Interviewer: The target is a Roadblock/LAMTOR2 domain-containing protein from Capnocytophaga: MTSTNEKLTASQLQLMLDAHCQDMKANMPGFLFYGILSCADGYILSRASANAEASRIIEQGSAFHLTIVNQVKMVVESNKELGNLELDYILIETSKITFMLMISALGKFFSITALDRAKANMGISRALLYKCKAEFGTMLDDFF

The starting design is a 77-residue minibinder: SVTPEELRREVAAIEDRLARGEFSPEAFEEMKSFLRRRLKAVMPDPNASEAKRAYFDLLITVEQHEEAWRAREAARQ

The two are predicted to dock like this:
């Protein structure tokens, strides 16, 4: 048995990420945007949006979300008095939009979820995000 | 870190190999391995978003050429 075989091609990864983003679009109440980004620079691996305007607005703000993720992660990880804390996700509630920023296991990637606050169901949305974090985090870390 | 000039040169070299059409399993593996190594090296670099996109897209292109080539080889009767 050899460990040199690649399980995923770049084409397969792109298809899986694109399908995953479409699943989030289909299943999240109040869906506006979902994207998977690199923590290093906000490079977008895949995304789905409710419409072109939502995509434009949120993608243009992705550098801001990247800054939040990296700063909060740094603060959480620097606190050694509570053991080895790992940042799980960040919730940002505004008057109209709920953002959820979720971090991969190795902290190399994060997702941005944006929901219309009036229509959002936080229980459903969190459950979907946790399921996907478990499924996709290792795959991304191994490929990249 | 990769400079814009290095990126252009590396992309052009792979594109030229694909355009010449001298395909073999070894050639495809060489191109894919190179691109995977470069992609992994630049992924943590906060200033390399252009390179990340270029390497990833080119890796997909090489894979598409390989798939098409293998289909042609399989249909040779």
């Amino acid at each position: 048995m050899t460990s040199t075989n690649e399980k995923l091609t770049a084409s397969q990864l792109q298809l899986m990420l694109d399908a995953h983003c479409q699943d989030m679009k289909a299943n999240m109440p109040g869906f506006l945007f979902y994207g998977i980004l690199s923590c290093a620079d906000g490079y977008i691996l895949s995304r789905a949006s409710a419409n072109a305007e939502a995509s434009r607005i949120i993608e243009q703000g992705s550098a801001f979300h990247l800054t939040i993720v990296n700063q909060v992660k740094m603060v959480v990880e620097s606190n050694k008095e509570l053991g080895n804390l790992e940042l799980d996700y960040i919730l940002i509630e505004t008057s109209k939009i709920t953002f959820m920023l979720m971090i991969s296991a190795l902290g190399k990637f994060f997702s941005i979820t944006a929901l219309d606050r009036a229509k959002a169901n936080m229980g459903i949305s969190r459950a979907l995000l946790y399921k996907c974090k478990a499924e996709f985090g290792t795959m991304l870390d191994d490929f990249f | 870190s990769v400079t814009p000039e290095e990126l252009r040169r590396e992309v052009a070299a792979i594109e030229d190999r694909l355009a010449r059409g001298e395909f073999s399993p070894e050639a495809f593996e060489e191109m894919k391995s190179f691109l995977r190594r470069r992609l992994k090296a630049v992924m943590p670099d906060p200033n390399a978003s252009e390179a990340k996109r270029a390497y990833f897209d080119l890796l997909i292109t090489v894979e598409q050429h390989e798939e098409a080539w293998r289909a042609r080889e399989a249909a040779r009767q």

Where do they meet?

Designer: The binder's second and third helices cover a site that includes the target's helical A10, S11, L13, Q14 and F143, strand residue F109, and loop residues L8, T9, D41, Y43 and F144. All structures and effects here are computed predictions, plausible but untested.

Interviewer: Each mutant builds on the template, the best design so far. What happens with L39->F?

Designer: The binder's L39, in helix 2, rests against the target's F144. With phenylalanine, predicted binding is far weaker. No reliable bound arrangement emerges, perhaps because the rigid ring cannot fit where leucine does.

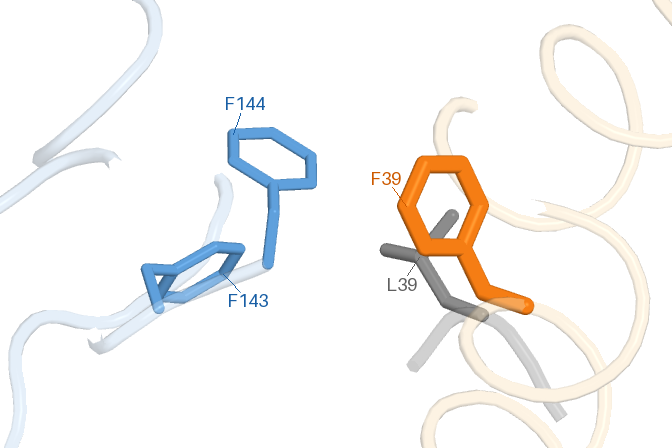
L39->F near the target's F143 and F144, with the old side chain gray, the new one orange and target residues blue. These views use one predicted model apiece and draw its polar contacts as dashes; the text counts only contacts that most of the models share.

Interviewer: What about R53->V/F56->Y/L59->I, all in helix 3?

Designer: R53 grazes the target's Y43, F56 contacts its A10, L13, Q14, F143 and F144, and L59 meets its A10. The combination is computed to be strongly unfavorable, leaving the binder's placement uncertain. Burying a tyrosine hydroxyl may be costly, and beta-branched valine and isoleucine suit helices less well, but the effects cannot be separated.

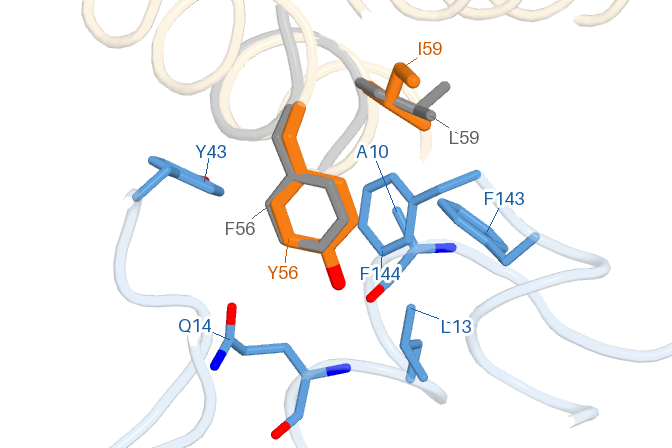
F56->Y/L59->I overlaid on the template's pose, with the target's A10, L13, Q14, Y43, F143 and F144.

Interviewer: And M43->F?

Designer: M43, in helix 2, lies against the target's Y43, F109 and F144. Predicted binding is essentially unchanged, so the template stays. Phenylalanine keeps those partners and adds the target's S38, while the binder's K40 gains a hydrogen bond to the target's D142 backbone. Either large hydrophobic side chain seems to serve.

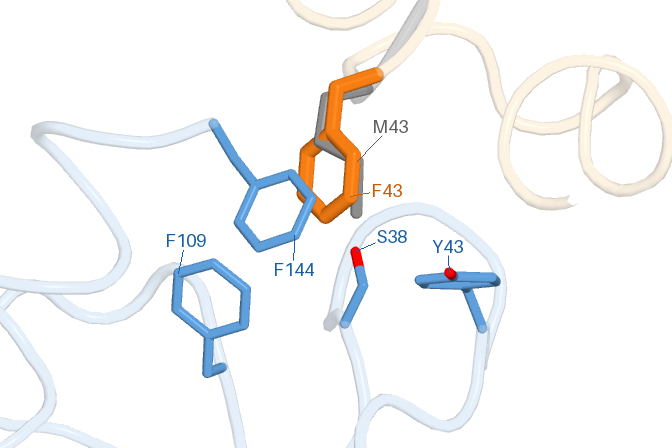
M43->F among the target's S38, Y43, F109 and F144.

Interviewer: How does P44->V/F56->Y/I60->A fare?

Designer: Loop residue P44 skims the target's A40, F56 occupies the patch around its L13 and F144, and I60, in helix 3, contacts its A10 and Q14. Predicted binding is weaker. V44 stays peripheral, and A60 hardly reaches the target. Y56 hydrogen-bonds to the target's Q14 and keeps A10 and F144, but loses L13 and F143. Reduced nonpolar contact may outweigh the new bond, though no single edit can be blamed.

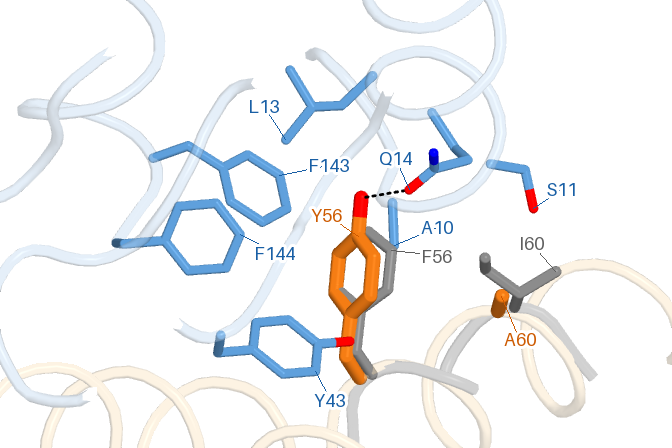
F56->Y/I60->A with the target's A10, S11, L13, Q14, Y43, F143 and F144.

Interviewer: What does K40->I do?

Designer: K40, in helix 2, leans on the target's F144. The edit is computed to be favorable, and this mutant becomes the template. Isoleucine touches the same ring, plausibly making a better neighbor for it than a charged lysine. However, the binder's F56 loses the target's Q14, F143 and F144, so contacts alone don't explain the gain.

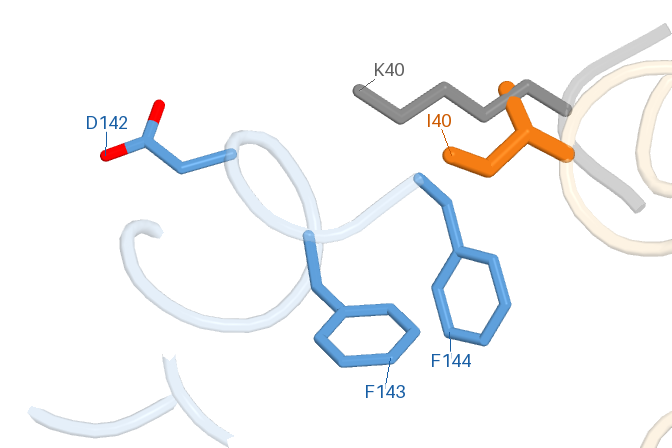
K40->I beside the target's D142, F143 and F144.

Interviewer: What about M43->A?

Designer: The methionine reaches the target's Y43, F109 and F144. Predicted binding becomes much weaker, with no dependable model of the complex. Since phenylalanine is tolerated here, alanine is probably too small to fill the space between those rings.

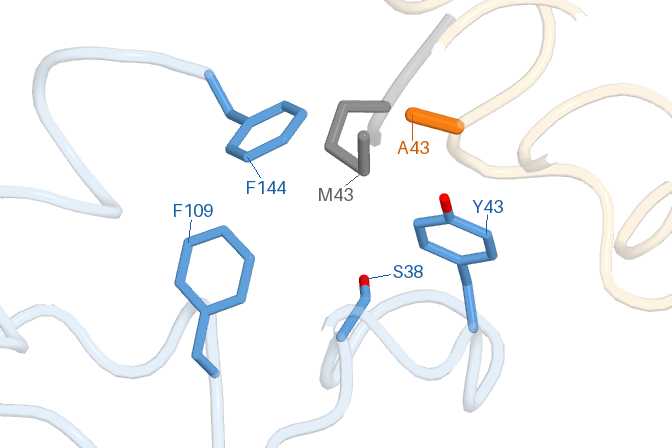
M43->A with the target's S38, Y43, F109 and F144.

Interviewer: And I60->H?

Designer: I60 covers the target's A10 and Q14. Histidine is computed to be highly unfavorable, and the binder finds no convincing position. A polar ring is likely a poor substitute for a compact hydrocarbon against that alanine's methyl group.

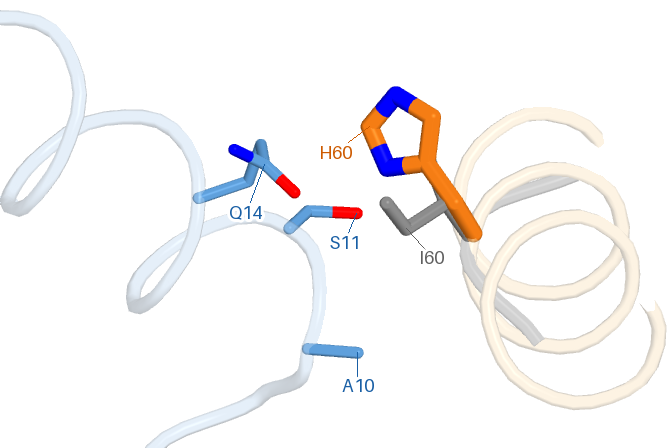
I60->H superimposed on the template's pose, near the target's A10, S11 and Q14.

Interviewer: What comes of P46->F?

Designer: P46, in the loop between helices 2 and 3, only brushes the target's A40 and D41. Predicted binding is stronger, and the edit joins the template. Phenylalanine also makes little contact, but the binder's A48 and S49 backbones now hydrogen-bond to the target's D41, and S49 meets its Y43. Removing proline's constraint may let the loop settle against the target.

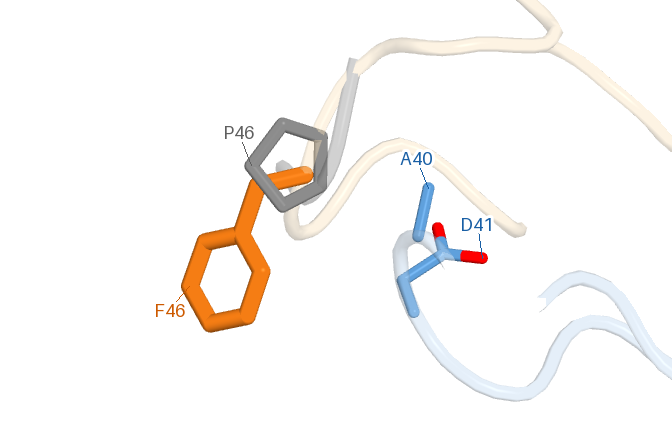
P46->F near the target's A40 and D41.

Interviewer: How about D45->N/F46->T/F56->W?

Designer: Loop residues D45 and F46 sit at the fringe of the target's A40 and D41, while F56 now contacts just its A10 and L13. The set is computed to be favorable and is carried forward whole. N45 and T46 remain marginal. W56 spans the target's L13, Q14, L17, L45 and F144 and hydrogen-bonds to Q14. Its larger ring system may fill the patch better, and neutralizing D45 may ease repulsion from the target's D41, but neither effect is isolated.

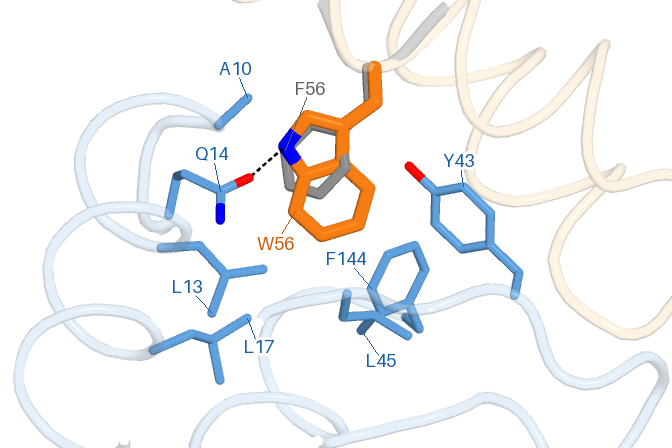
F56->W among the target's A10, L13, Q14, L17, Y43, L45 and F144.

Interviewer: What happens with R36->E/L39->M/E63->H?

Designer: R36, in helix 2, hydrogen-bonds to the target's L8 backbone and touches its F143 and like-charged K7. L39 contacts the target's F143 and F144. E63, in helix 3, lies against the target's T9 and A10, hydrogen-bonding to the A10 and S11 backbones and the S11 side chain. Predicted binding is far weaker.

E36 shifts to bond with the target's A10 backbone, M39 meets its Y43 and F144, and H63 merely touches its S11. W56 also loses the target's L17 and L45. Glutamate suits the exposed backbone amides at the start of a helix, so losing E63 may matter, although the other edits could contribute.

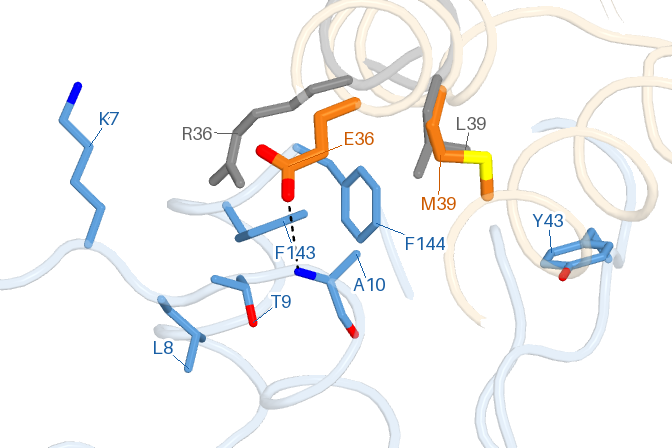
R36->E/L39->M with the target's K7, L8, T9, A10, Y43, F143 and F144.

Interviewer: And K52->L?

Designer: K52, in helix 3, forms a salt bridge with the target's D41 and lies along its Y43. The swap is computed to be very unfavorable, and no trustworthy complex results. Leucine offers nonpolar surface but cannot pair with aspartate, which suggests the charge matters here.

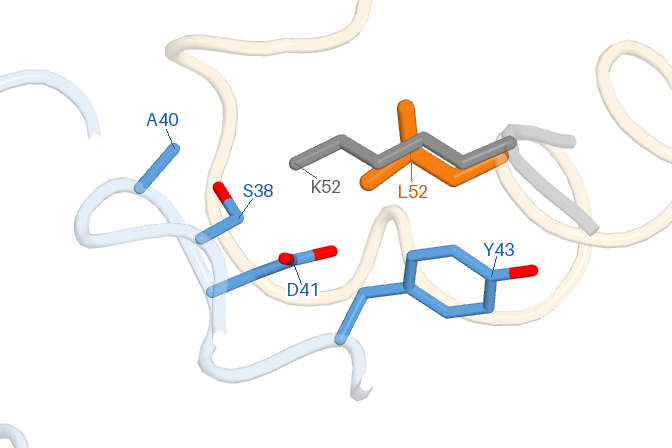
K52->L beside the target's S38, A40, D41 and Y43.

Interviewer: What about L39->P?

Designer: L39 sits against the target's F143 and F144. Proline makes predicted binding much weaker, with no well-defined docking. It lacks a backbone amide hydrogen and probably distorts helix 2, besides removing leucine's fit.

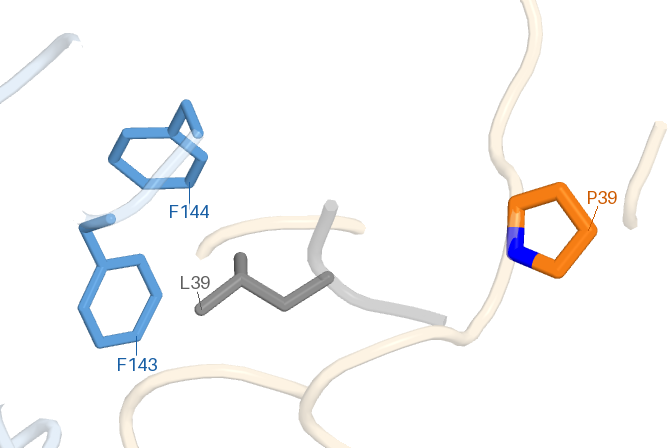
L39->P placed on the template's pose, by the target's F143 and F144.

Interviewer: How does L39->V/S49->K/W56->V turn out?

Designer: L39 contacts those same target phenylalanines. S49, at the start of helix 3, hydrogen-bonds to the target's D41 through backbone and side chain and touches its Y43. W56 fills the patch around the target's L13, L17 and L45. This mutant is computed to be sharply unfavorable, and its placement is unresolved. The valines may be too short for their sites, though lysine's share is unknown.

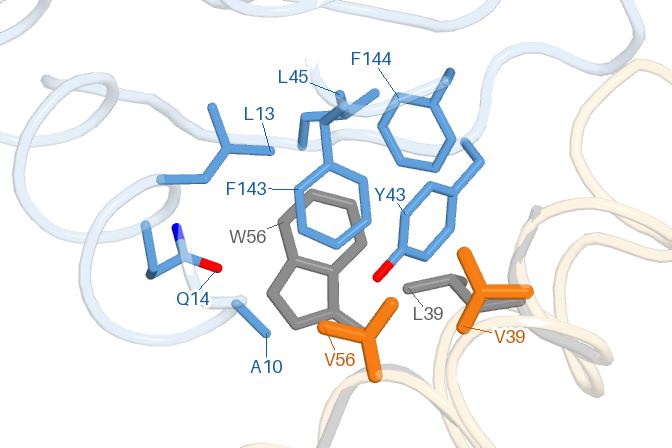
L39->V/W56->V overlaid on the template's pose, with the target's A10, L13, Q14, Y43, L45, F143 and F144.

Interviewer: And S49->M alone?

Designer: Serine again starts with its bonds to the target's D41 and its contact with Y43. Predicted binding is about the same, so serine stays. Methionine loses the hydrogen bonds but lies across the target's D41, G42 and Y43, and the binder's R36 no longer holds its charge near the target's K7. These changes may offset one another.

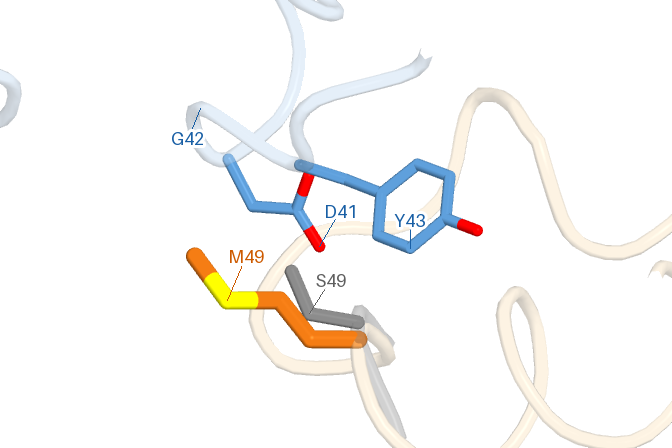
S49->M next to the target's D41, G42 and Y43.

Interviewer: What does I60->R do?

Designer: I60 still meets the target's A10 and Q14. With arginine, predicted binding is weaker. R60 keeps both partners and adds the target's S11, but W56 loses the target's L17 and L45. The long, charged side chain may unseat the tryptophan, again suggesting a preference for isoleucine's size and nonpolar character.

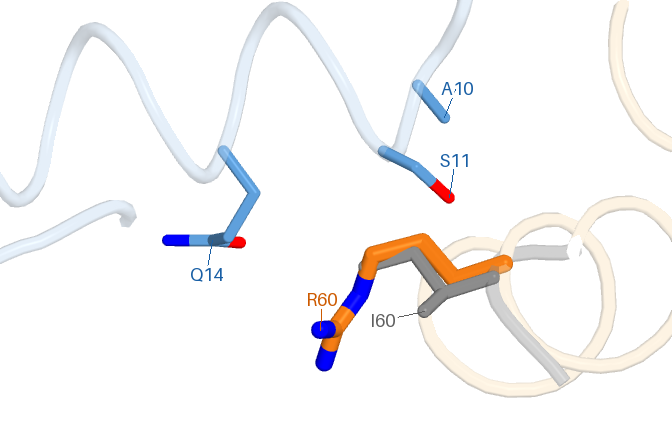
I60->R with the target's A10, S11 and Q14.

Interviewer: What about M43->H/N47->L/E63->T?

Designer: M43 contacts the target's F109 and F144, loop residue N47 grazes its D41, and E63 caps its helix at A10 and S11. Together the edits are computed to be strongly unfavorable, without a credible bound position. Histidine may be too polar for the aromatic patch and threonine too short to replace the cap, but their contributions are entangled.

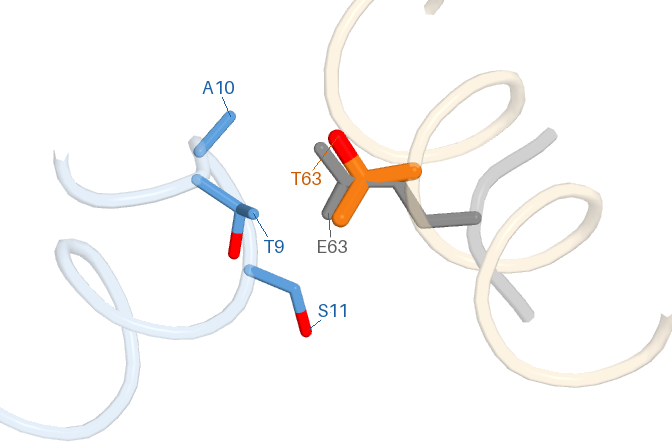
E63->T near the target's T9, A10 and S11.

Interviewer: Which design is best overall?

Designer: The one carrying K40->I/D45->N/P46->T/F56->W, whose predicted binding is far stronger than the starting design's, with a confidently modelled interface: SVTPEELRREVAAIEDRLARGEFSPEAFEEMKSFLRRRLIAVMPNTNASEAKRAYWDLLITVEQHEEAWRAREAARQ

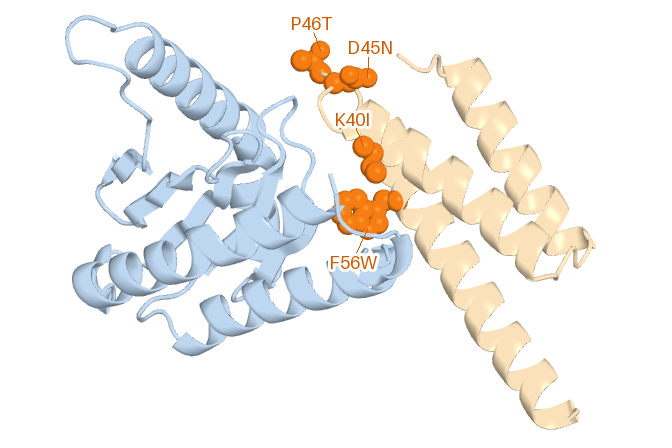
The whole final complex, with the target pale blue, the binder pale orange and side chains that differ from the start as orange spheres.

Interviewer: What does this target want from a binder?

Designer: The predictions favor a well-filled hydrophobic center. That means leucine at binder position 39 against the target's F143 and F144, methionine or phenylalanine at 43 against its F109 and F144, and isoleucine at 60 over its A10 and Q14. Isoleucine is preferred to lysine at 40. Tryptophan at 56 reaches the target's L17 and L45, though its support comes from a combined mutant.

Around that center, they favor polar anchors: K52 paired with the target's D41, and a binder loop without proline at 46, with nearby backbone bonding to the same aspartate. E63 capping the target's helix and R36 bonding to its L8 backbone also look worth keeping, on evidence from combined edits. Binder position 49 accepts serine or methionine.

The predictions argue against phenylalanine or proline at binder position 39, alanine at 43, leucine in place of the charge at 52, and histidine or arginine at 60. Here, matching a side chain's size and polarity to its neighbors appears to matter more than simply adding contacts.